Substitutions in a helical minibinder against an ascorbate-specific PTS EIIA component

A tyrosine on a loop, flanked by nonpolar side chains and exposed backbone, marked the binding site on the ascorbate-specific PTS system EIIA component from the Bacillus cereus group. All structures were modelled, and every binding outcome was a prediction drawn from them rather than a measurement.

Target sequence: MHEVFNTTMIHTADAVTSWEEAIRLSAKPLLKADKIENRYIDKMIENVYIMGPYIVIAPGLAFAHARPEDGVKSLGLSMLRLQNPVKFSEMAHHEVQIVLTLAAPDQNGHLELLSKLSQVFSEENAIQKILTFSEEDVVNFIKGE

Starting binder: MKAEEALLKIELYLPPITFLAARLERGGPDEEWYREQLRHYVRQFMEAAEEFIEAAEEEARER

Predicted structure:
Amino acid sequence: MHEVFNTTMIHTADAVTSWEEAIRLSAKPLLKADKIENRYIDKMIENVYIMGPYIVIAPGLAFAHARPEDGVKSLGLSMLRLQNPVKFSEMAHHEVQIVLTLAAPDQNGHLELLSKLSQVFSEENAIQKILTFSEEDVVNFIKGE
Amino acid sequence: MKAEEALLKIELYLPPITFLAARLERGGPDEEWYREQLRHYVRQFMEAAEEFIEAAEEEARER
């Protein structure tokens, strides 16, 4: 976990103009760290157009992801924190403040990240904690410290 | 829908299913909401699997 997520993987913004921008901003640290190709970002956005907002998995939370062959170079996790929510659809529960981008090149990294994230988001008020923590405290929280 | 497109849906619904199943196993707040969300993703996965089978059989008949 610590190898794939540190403070350089967190971006905080007041708001974004669209869910597409949210995905792009969330993924940018992975692109900068050369963990994904730019086409991975394009594929994540395209998949939402095709399938709807399948990435909104919980109140306030989206897991942006595409397939490994769509441009993953190495295992990575990045996070966008939004002070003001962005809508992924007109449905009420599709307002999101945390967009995680998951890049997994194989099943081992994929399962390990998802298991850890399920632990993190089972914590009471996890979203509110992440939104108010310092970046270093967010990293410690994701690691389970 | 081509078999490849149906397979794409199958692959993309699995991470949410995996996360939600693990989340429910651990327990915590909002369990009813997470159960309904899991049902949603499993239904979508099953529909995609049926589409995959239909598309793969159609492509085999055309060969």
């Amino acid at each position: 976990m610590h190898e794939v997520f540190n403070t350089t993987m967190i971006h905080t913004a007041d708001a974004v103009t669209s869910w597409e921008e949210a995905i792009r901003l969330s993924a940018k640290p992975l692109l900068k760290a050369d963990k994904i190709e730019n086409r991975y970002i394009d594929k994540m956005i395209e998949n939402v157009y095709i399938m709807g907002p399948y990435i909104v998995i919980a109140p306030g939370l989206a897991f942006a992801h595409a397939r490994p062959e769509d441009g993953v170079k190495s295992l990575g996790l990045s996070m966008l924190r939004l002070q003001n929510p962005v809508k992924f659809s007109e449905m009420a529960h599709h307002e999101v403040q945390i967009v995680l981008t998951l890049a997994a090149p194989d099943q081992n990294g994929h399962l390990e990240l998802l298991s850890k994230l399920s632990q993190v988001f089972s914590e009471e008020n996890a979203i509110q904690k992440i939104l108010t923590f310092s970046e270093e405290d967010v990293v410690n929280f994701i690691k389970g410290e | 829908m081509k078999a490849e497109e149906a397979l794409l849906k199958i692959e993309l619904y699995l991470p949410p299913i995996t996360f939600l199943a693990a989340r429910l196993e651990r327990g915590g707040p909002d369990e009813e909401w997470y159960r309904e969300q899991l049902r949603h993703y499993v239904r979508q996965f099953m529909e995609a699997a049926e589409e995959f089978i239909e598309a793969a059989e159609e492509e085999a008949r055309e060969r």

The binder's first helix ran from target Met51 and that tyrosine, Tyr54, across Ile57 and His65 to a helix bearing Leu114 through Ser122. Its second helix lay against the target loop from Tyr54 to Pro59. Each trial was compared with the parent, the best design up to that point.

In the first trial, L12N with Y13L gave no predicted departure from the parent. Binder Asn12 gave up the leucine's packing on target Ala66 but hydrogen-bonded to Asn47, and both new residues still lay against target Met51 and Tyr54. Neither substitution was kept.

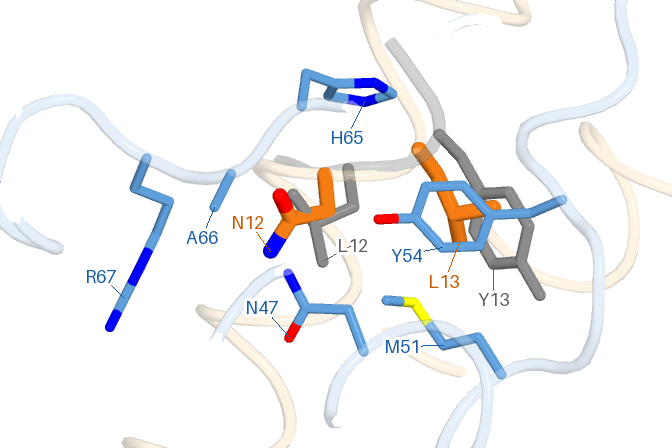
L12N and Y13L near target Asn47, Met51 and Tyr54, with old side chains gray, new ones orange and target residues blue. These views use one predicted model apiece and draw its polar contacts as dashes; the text follows the consensus of the predictions, so the two can differ.

With A22L, predicted recognition of the target improved. The alanine in the first helix had only grazed target Ser118, whereas leucine packed against Ser115. The longer side chain probably filled space along the target helix, and this design became the parent.

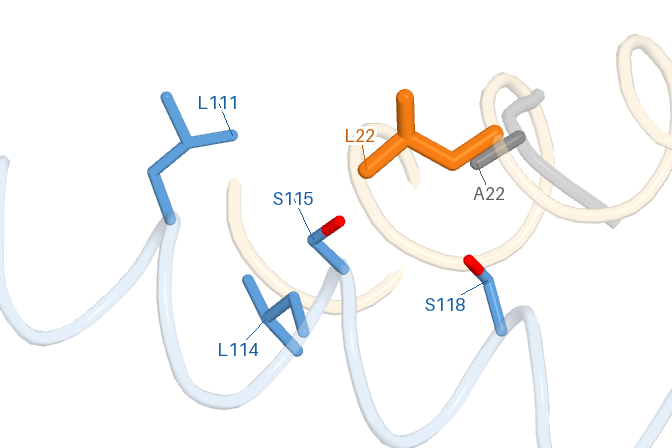
A22L beside target Ser115 and Ser118.

For I10M with L12N, computed binding was up. Binder position 10 made no steady contact before or after. Asn12 lost the leucine's packing on target Asn47 and Ala66 while retaining Met51, Tyr54 and a backbone hydrogen bond to His65. These contacts did not explain the gain, and both substitutions were carried forward.

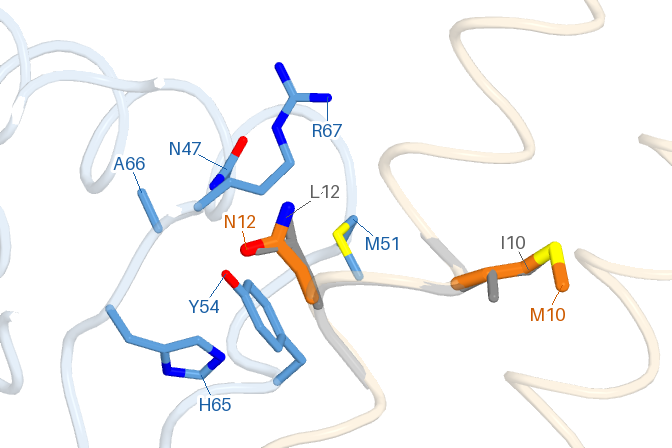
L12N and I10M, with target Met51, Tyr54 and His65.

L20I with L22F brought a predicted decline from the parent. Binder Phe22 reached target Leu114 as well as Ser115, but Ile20 nearly lost touch with target Ile57, and binder Phe19 left target Phe63 and Phe121. Either substitution could have disturbed this hydrophobic packing.

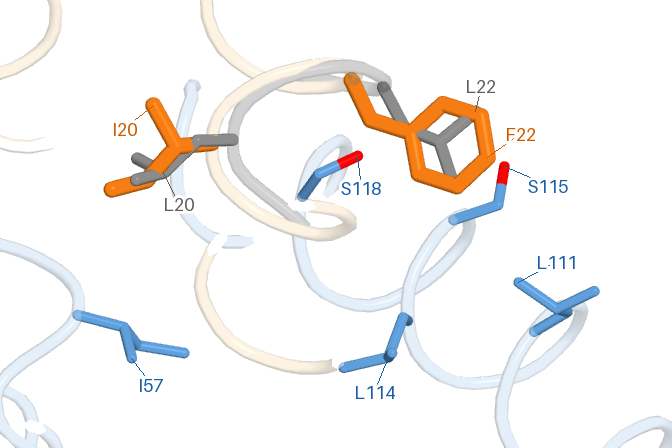
L22F and L20I near target Ile57, Leu114 and Ser115.

When L22I was made, modelled recognition deteriorated sharply. Isoleucine touched target Ser118 in addition to Ser115, yet binder Phe19 lost target Phe63 and binder Arg23 lost target Phe121. Isoleucine branches closer to the backbone than leucine does, which may have changed how the helix settled on the target.

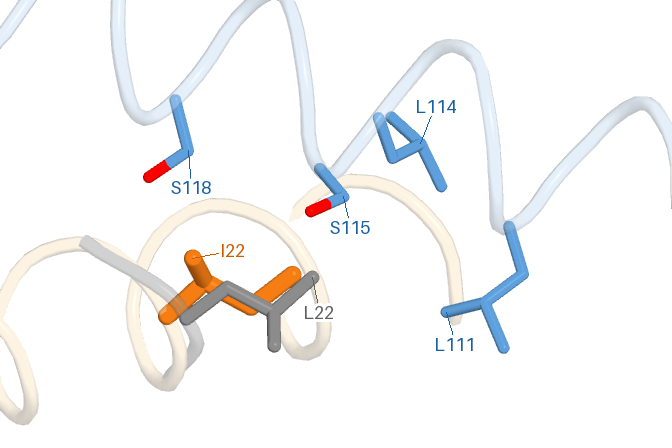
L22I beside target Ser115 and Ser118.

The prediction for K9H with N12T was that binding went down. Binder His9 still packed on target Met51, and Thr12 reproduced the asparagine's contacts with target Met51, Tyr54 and His65. The contacts offered no clear cause.

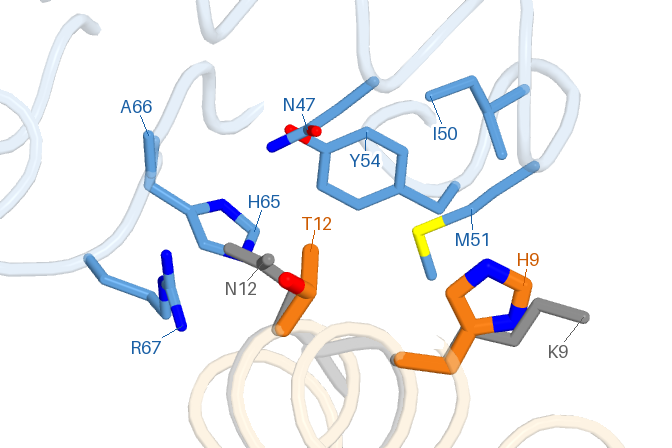
N12T and K9H near target Met51, Tyr54 and His65.

W33Y with F45Y left predicted affinity level with the parent. In the second helix, the smaller Tyr33 kept target Ala58 and Pro59 but no longer reached Ile57, while binder position 45 stayed out of steady contact. The parent was retained.

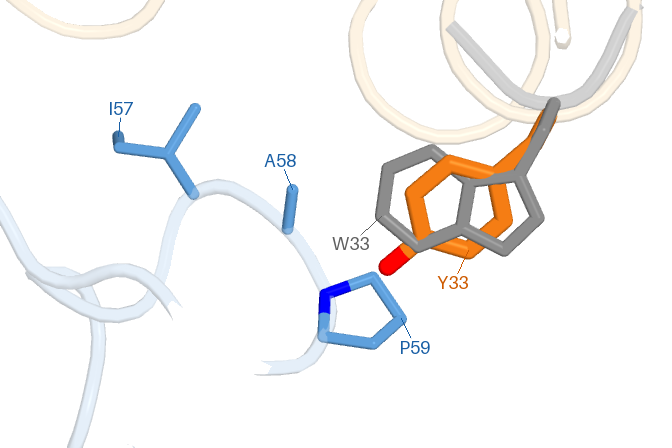
W33Y against target Ile57, Ala58 and Pro59.

With L8M and L20F, predicted recognition improved. Binder Leu8 had packed only on target Arg67, whereas the flexible methionine also reached Ile50 and Met51, and binder Glu5 came to rest on target Ile50. Binder Phe20 kept the leucine's contact with target Ile57. Wider nonpolar coverage plausibly outweighed some contacts lost elsewhere, although neither substitution was tested alone. Both entered the parent.

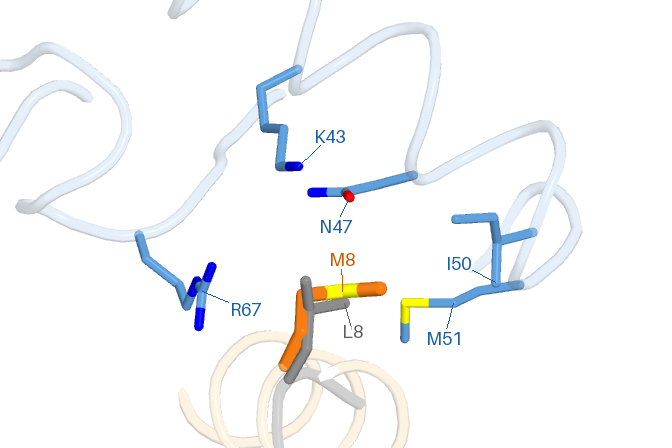
L8M among target Ile50, Met51 and Arg67.

For P15V with W33Y, computed binding was far down. Binder Val15 added target His110 and Leu114 to the proline's contact with His65, Tyr33 traded target Ala58 for His93, and binder Phe19 lost target Leu117 and Phe121. W33Y had been tolerated in an earlier parent, so suspicion fell on replacing the proline, which may have shaped the first helix.

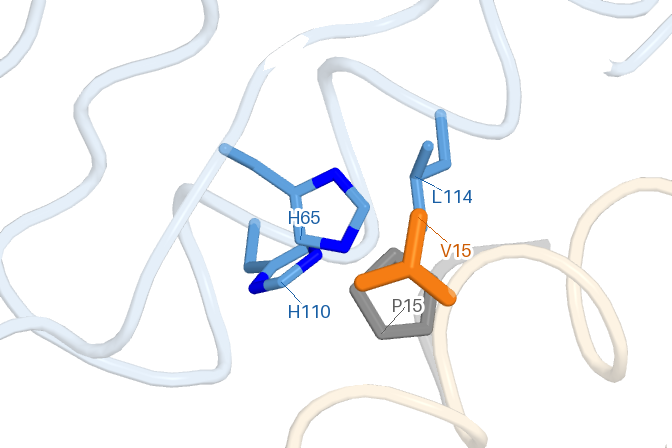
P15V near target His65, His110 and Leu114.

Q37R produced no appreciable change in predicted affinity. The parent's glutamine, in the second helix, had no steady contact, while arginine hydrogen-bonded to the backbone of target Val56 and Ile57. The cost of ordering and desolvating a long charged side chain may have offset those bonds, and it was not adopted.

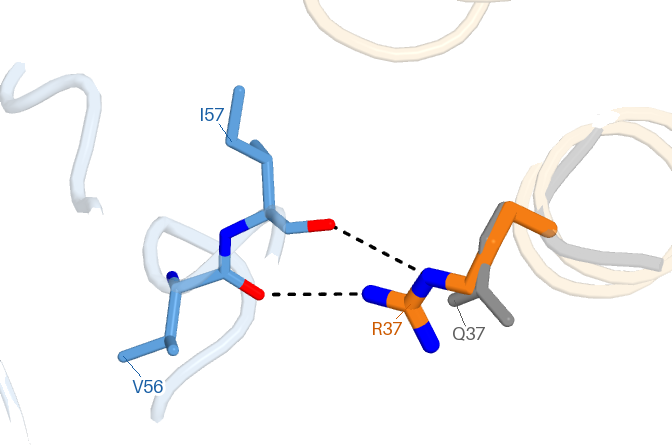
Q37R beside target Val56 and Ile57.

When E5I and Y34F were made, modelled recognition continued essentially unaltered. Binder Ile5 only brushed target Ile50, where glutamate had packed, and Phe34 lost the tyrosine's marginal contact with target Phe121. Both positions appeared peripheral, and the parent stood.

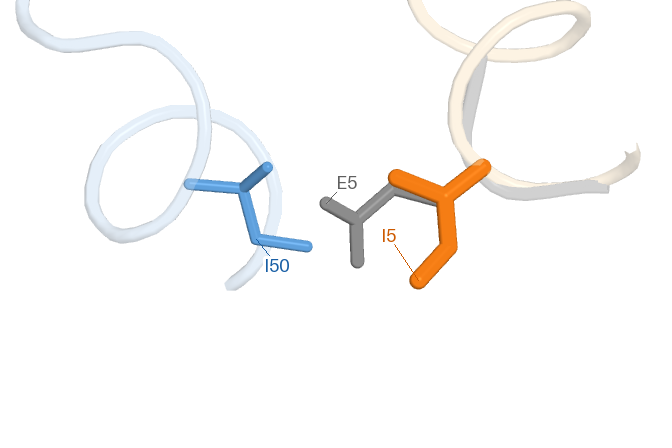
E5I next to target Ile50.

For M8Y, predicted binding was down. Tyrosine kept target Arg67 and formed hydrogen bonds to Asn47 and Asp70, but abandoned Ile50 and Met51. The new polar contacts apparently did not repay the loss of methionine's nonpolar packing.

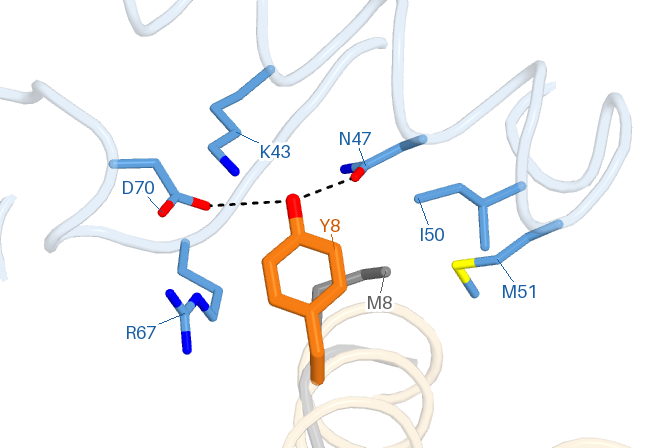
M8Y among target Asn47, Ile50, Met51, Arg67 and Asp70.

E11V with R26Q brought a large predicted decline from the parent. Binder Glu11 had formed a salt bridge with target Arg67, whereas valine made no steady contact. Binder Gln26 lost the arginine's packing on target Gln119 and scarcely reached Ser122. Contacts thus weakened toward both ends of the first helix, and the two effects could not be separated.

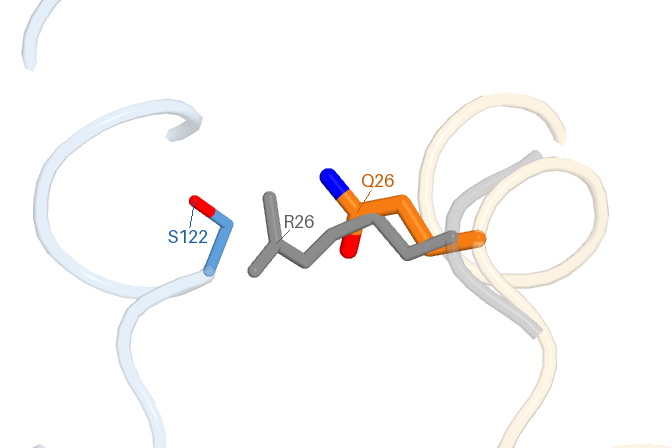
R26Q near target Ser122, with the old binder laid onto the new pose.

With R26K and Q37R, predicted recognition stayed about the same. Binder Lys26 packed on target Gln119 as arginine had, suggesting that either long basic side chain served. Binder Arg37 again bonded to the target backbone at Val56 and Ile57. Neither was retained.

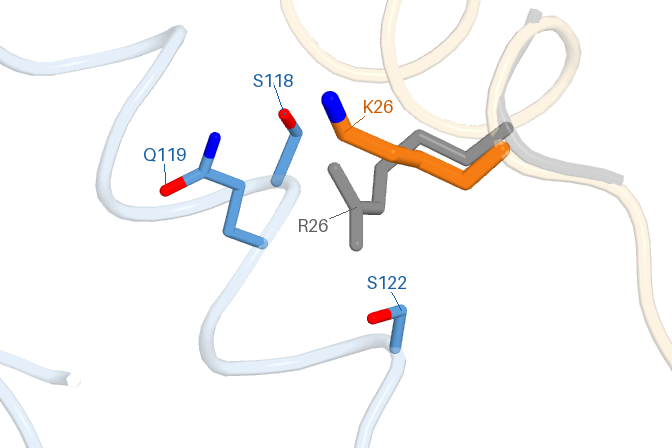
R26K near target Ser118, Gln119 and Ser122.

For P15V with P16R, computed binding was down. Binder Pro16 had only skimmed target Ile57 and His65, whereas arginine hydrogen-bonded to His65 and the backbone of Tyr54, Ile55 and Phe63. Binder Val15 added target Leu114, but binder Phe19 again lost target Phe121. Burying a charge or altering the proline-containing stretch may have cost more than the new bonds supplied.

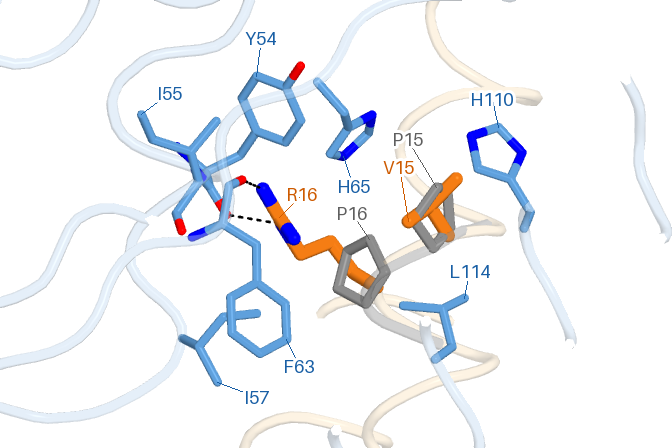
P16R and P15V near target Tyr54, Ile55, Phe63, His65 and Leu114.

E11R with R26Y gave a steep decline in predicted affinity. Binder Arg11 formed a salt bridge with target Glu69 but placed a positive charge beside Arg67, the glutamate's former partner. Binder Tyr26 added packing on target Ser118 and a hydrogen bond to Gln119, while binder Met8 lost target Ile50 and Phe19 lost target Phe63. Charge repulsion was a plausible contributor, though the tyrosine could not be excluded.

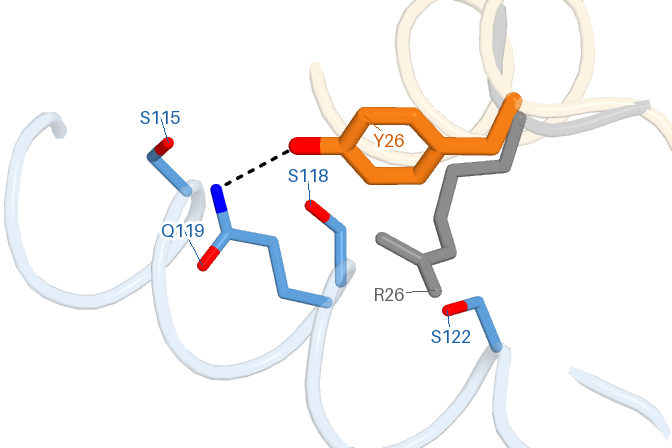
R26Y near target Ser118 and Gln119, with the old binder laid onto the new pose.

When E5L and F20N were made, modelled recognition deteriorated. Binder Leu5 packed on target Ile50 as glutamate had, but the small, polar Asn20 lost target Ile57, and binder Phe19 lost target Phe121. The missing ring at position 20 seemed the likelier cause.

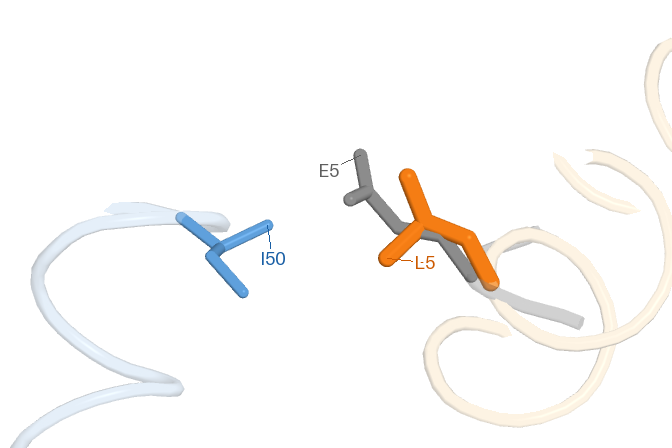
E5L next to target Ile50.

For E5P with Y13E, predicted binding was far down, and the complex could not be modelled with confidence. In the parent, binder Glu5 had rested on target Ile50, and Tyr13 on target Met51 and Tyr54. Proline may have disrupted the start of the helix, or glutamate may have suited that largely nonpolar surface poorly.

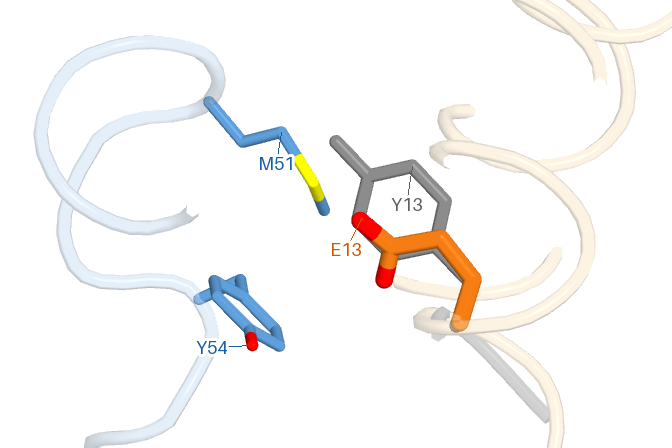
Y13E with target Met51 and Tyr54.

P16M gave no predicted departure from the parent. Methionine packed on target Ile55, Ile57 and His65, where proline had made only glancing contact. The extra packing brought no evident benefit, and the substitution was not kept.

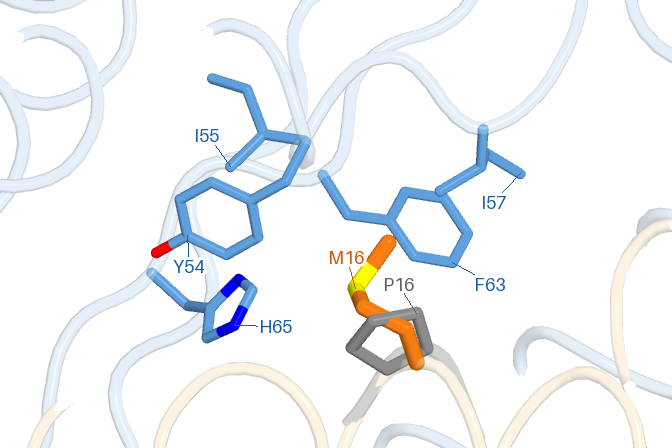
P16M near target Ile55, Ile57 and His65.

The best design overall came from the eighth trial and carried L8M, I10M, L12N, L20F and A22L. Its interface was modelled with confidence, and it was predicted to bind far better than the starting binder.

Final binder: MKAEEALMKMENYLPPITFFALRLERGGPDEEWYREQLRHYVRQFMEAAEEFIEAAEEEARER

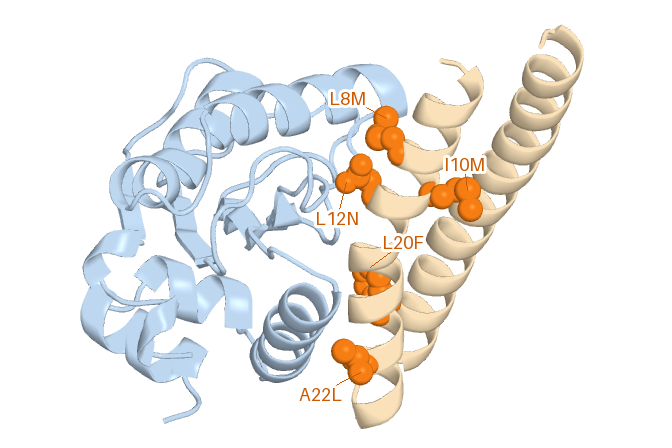
The final complex, with the target pale blue, the binder pale orange and side chains that differ from the start as orange spheres.

The predictions favored a continuous, largely nonpolar face on the binder's first helix. At its center, Phe19 packed on target Ile57, Phe63, Leu117, Ser118 and Phe121. It was never substituted, but its contacts eroded in many of the poorer designs. Around it, the models favored methionine at binder position 8 over target Ile50 and Met51, a large hydrophobic residue at 20 on target Ile57, and leucine at 22 against target Ser115. Binder Asn12 and Tyr13 covered target Met51 and Tyr54, while on the second helix Trp33 rested on target Ala58 and Pro59 and Tyr41 bonded to the target loop's backbone.

Paired substitutions also pointed, less directly, to keeping glutamate at binder position 11 opposite target Arg67, proline at 15, and arginine or lysine at 26. The predictions argued against isoleucine at 22 and tyrosine at 8, and more tentatively against a small polar residue at 20, proline at 5 or an acid at 13. Added hydrogen bonds alone did not raise predicted affinity, least of all when nonpolar packing was lost in exchange.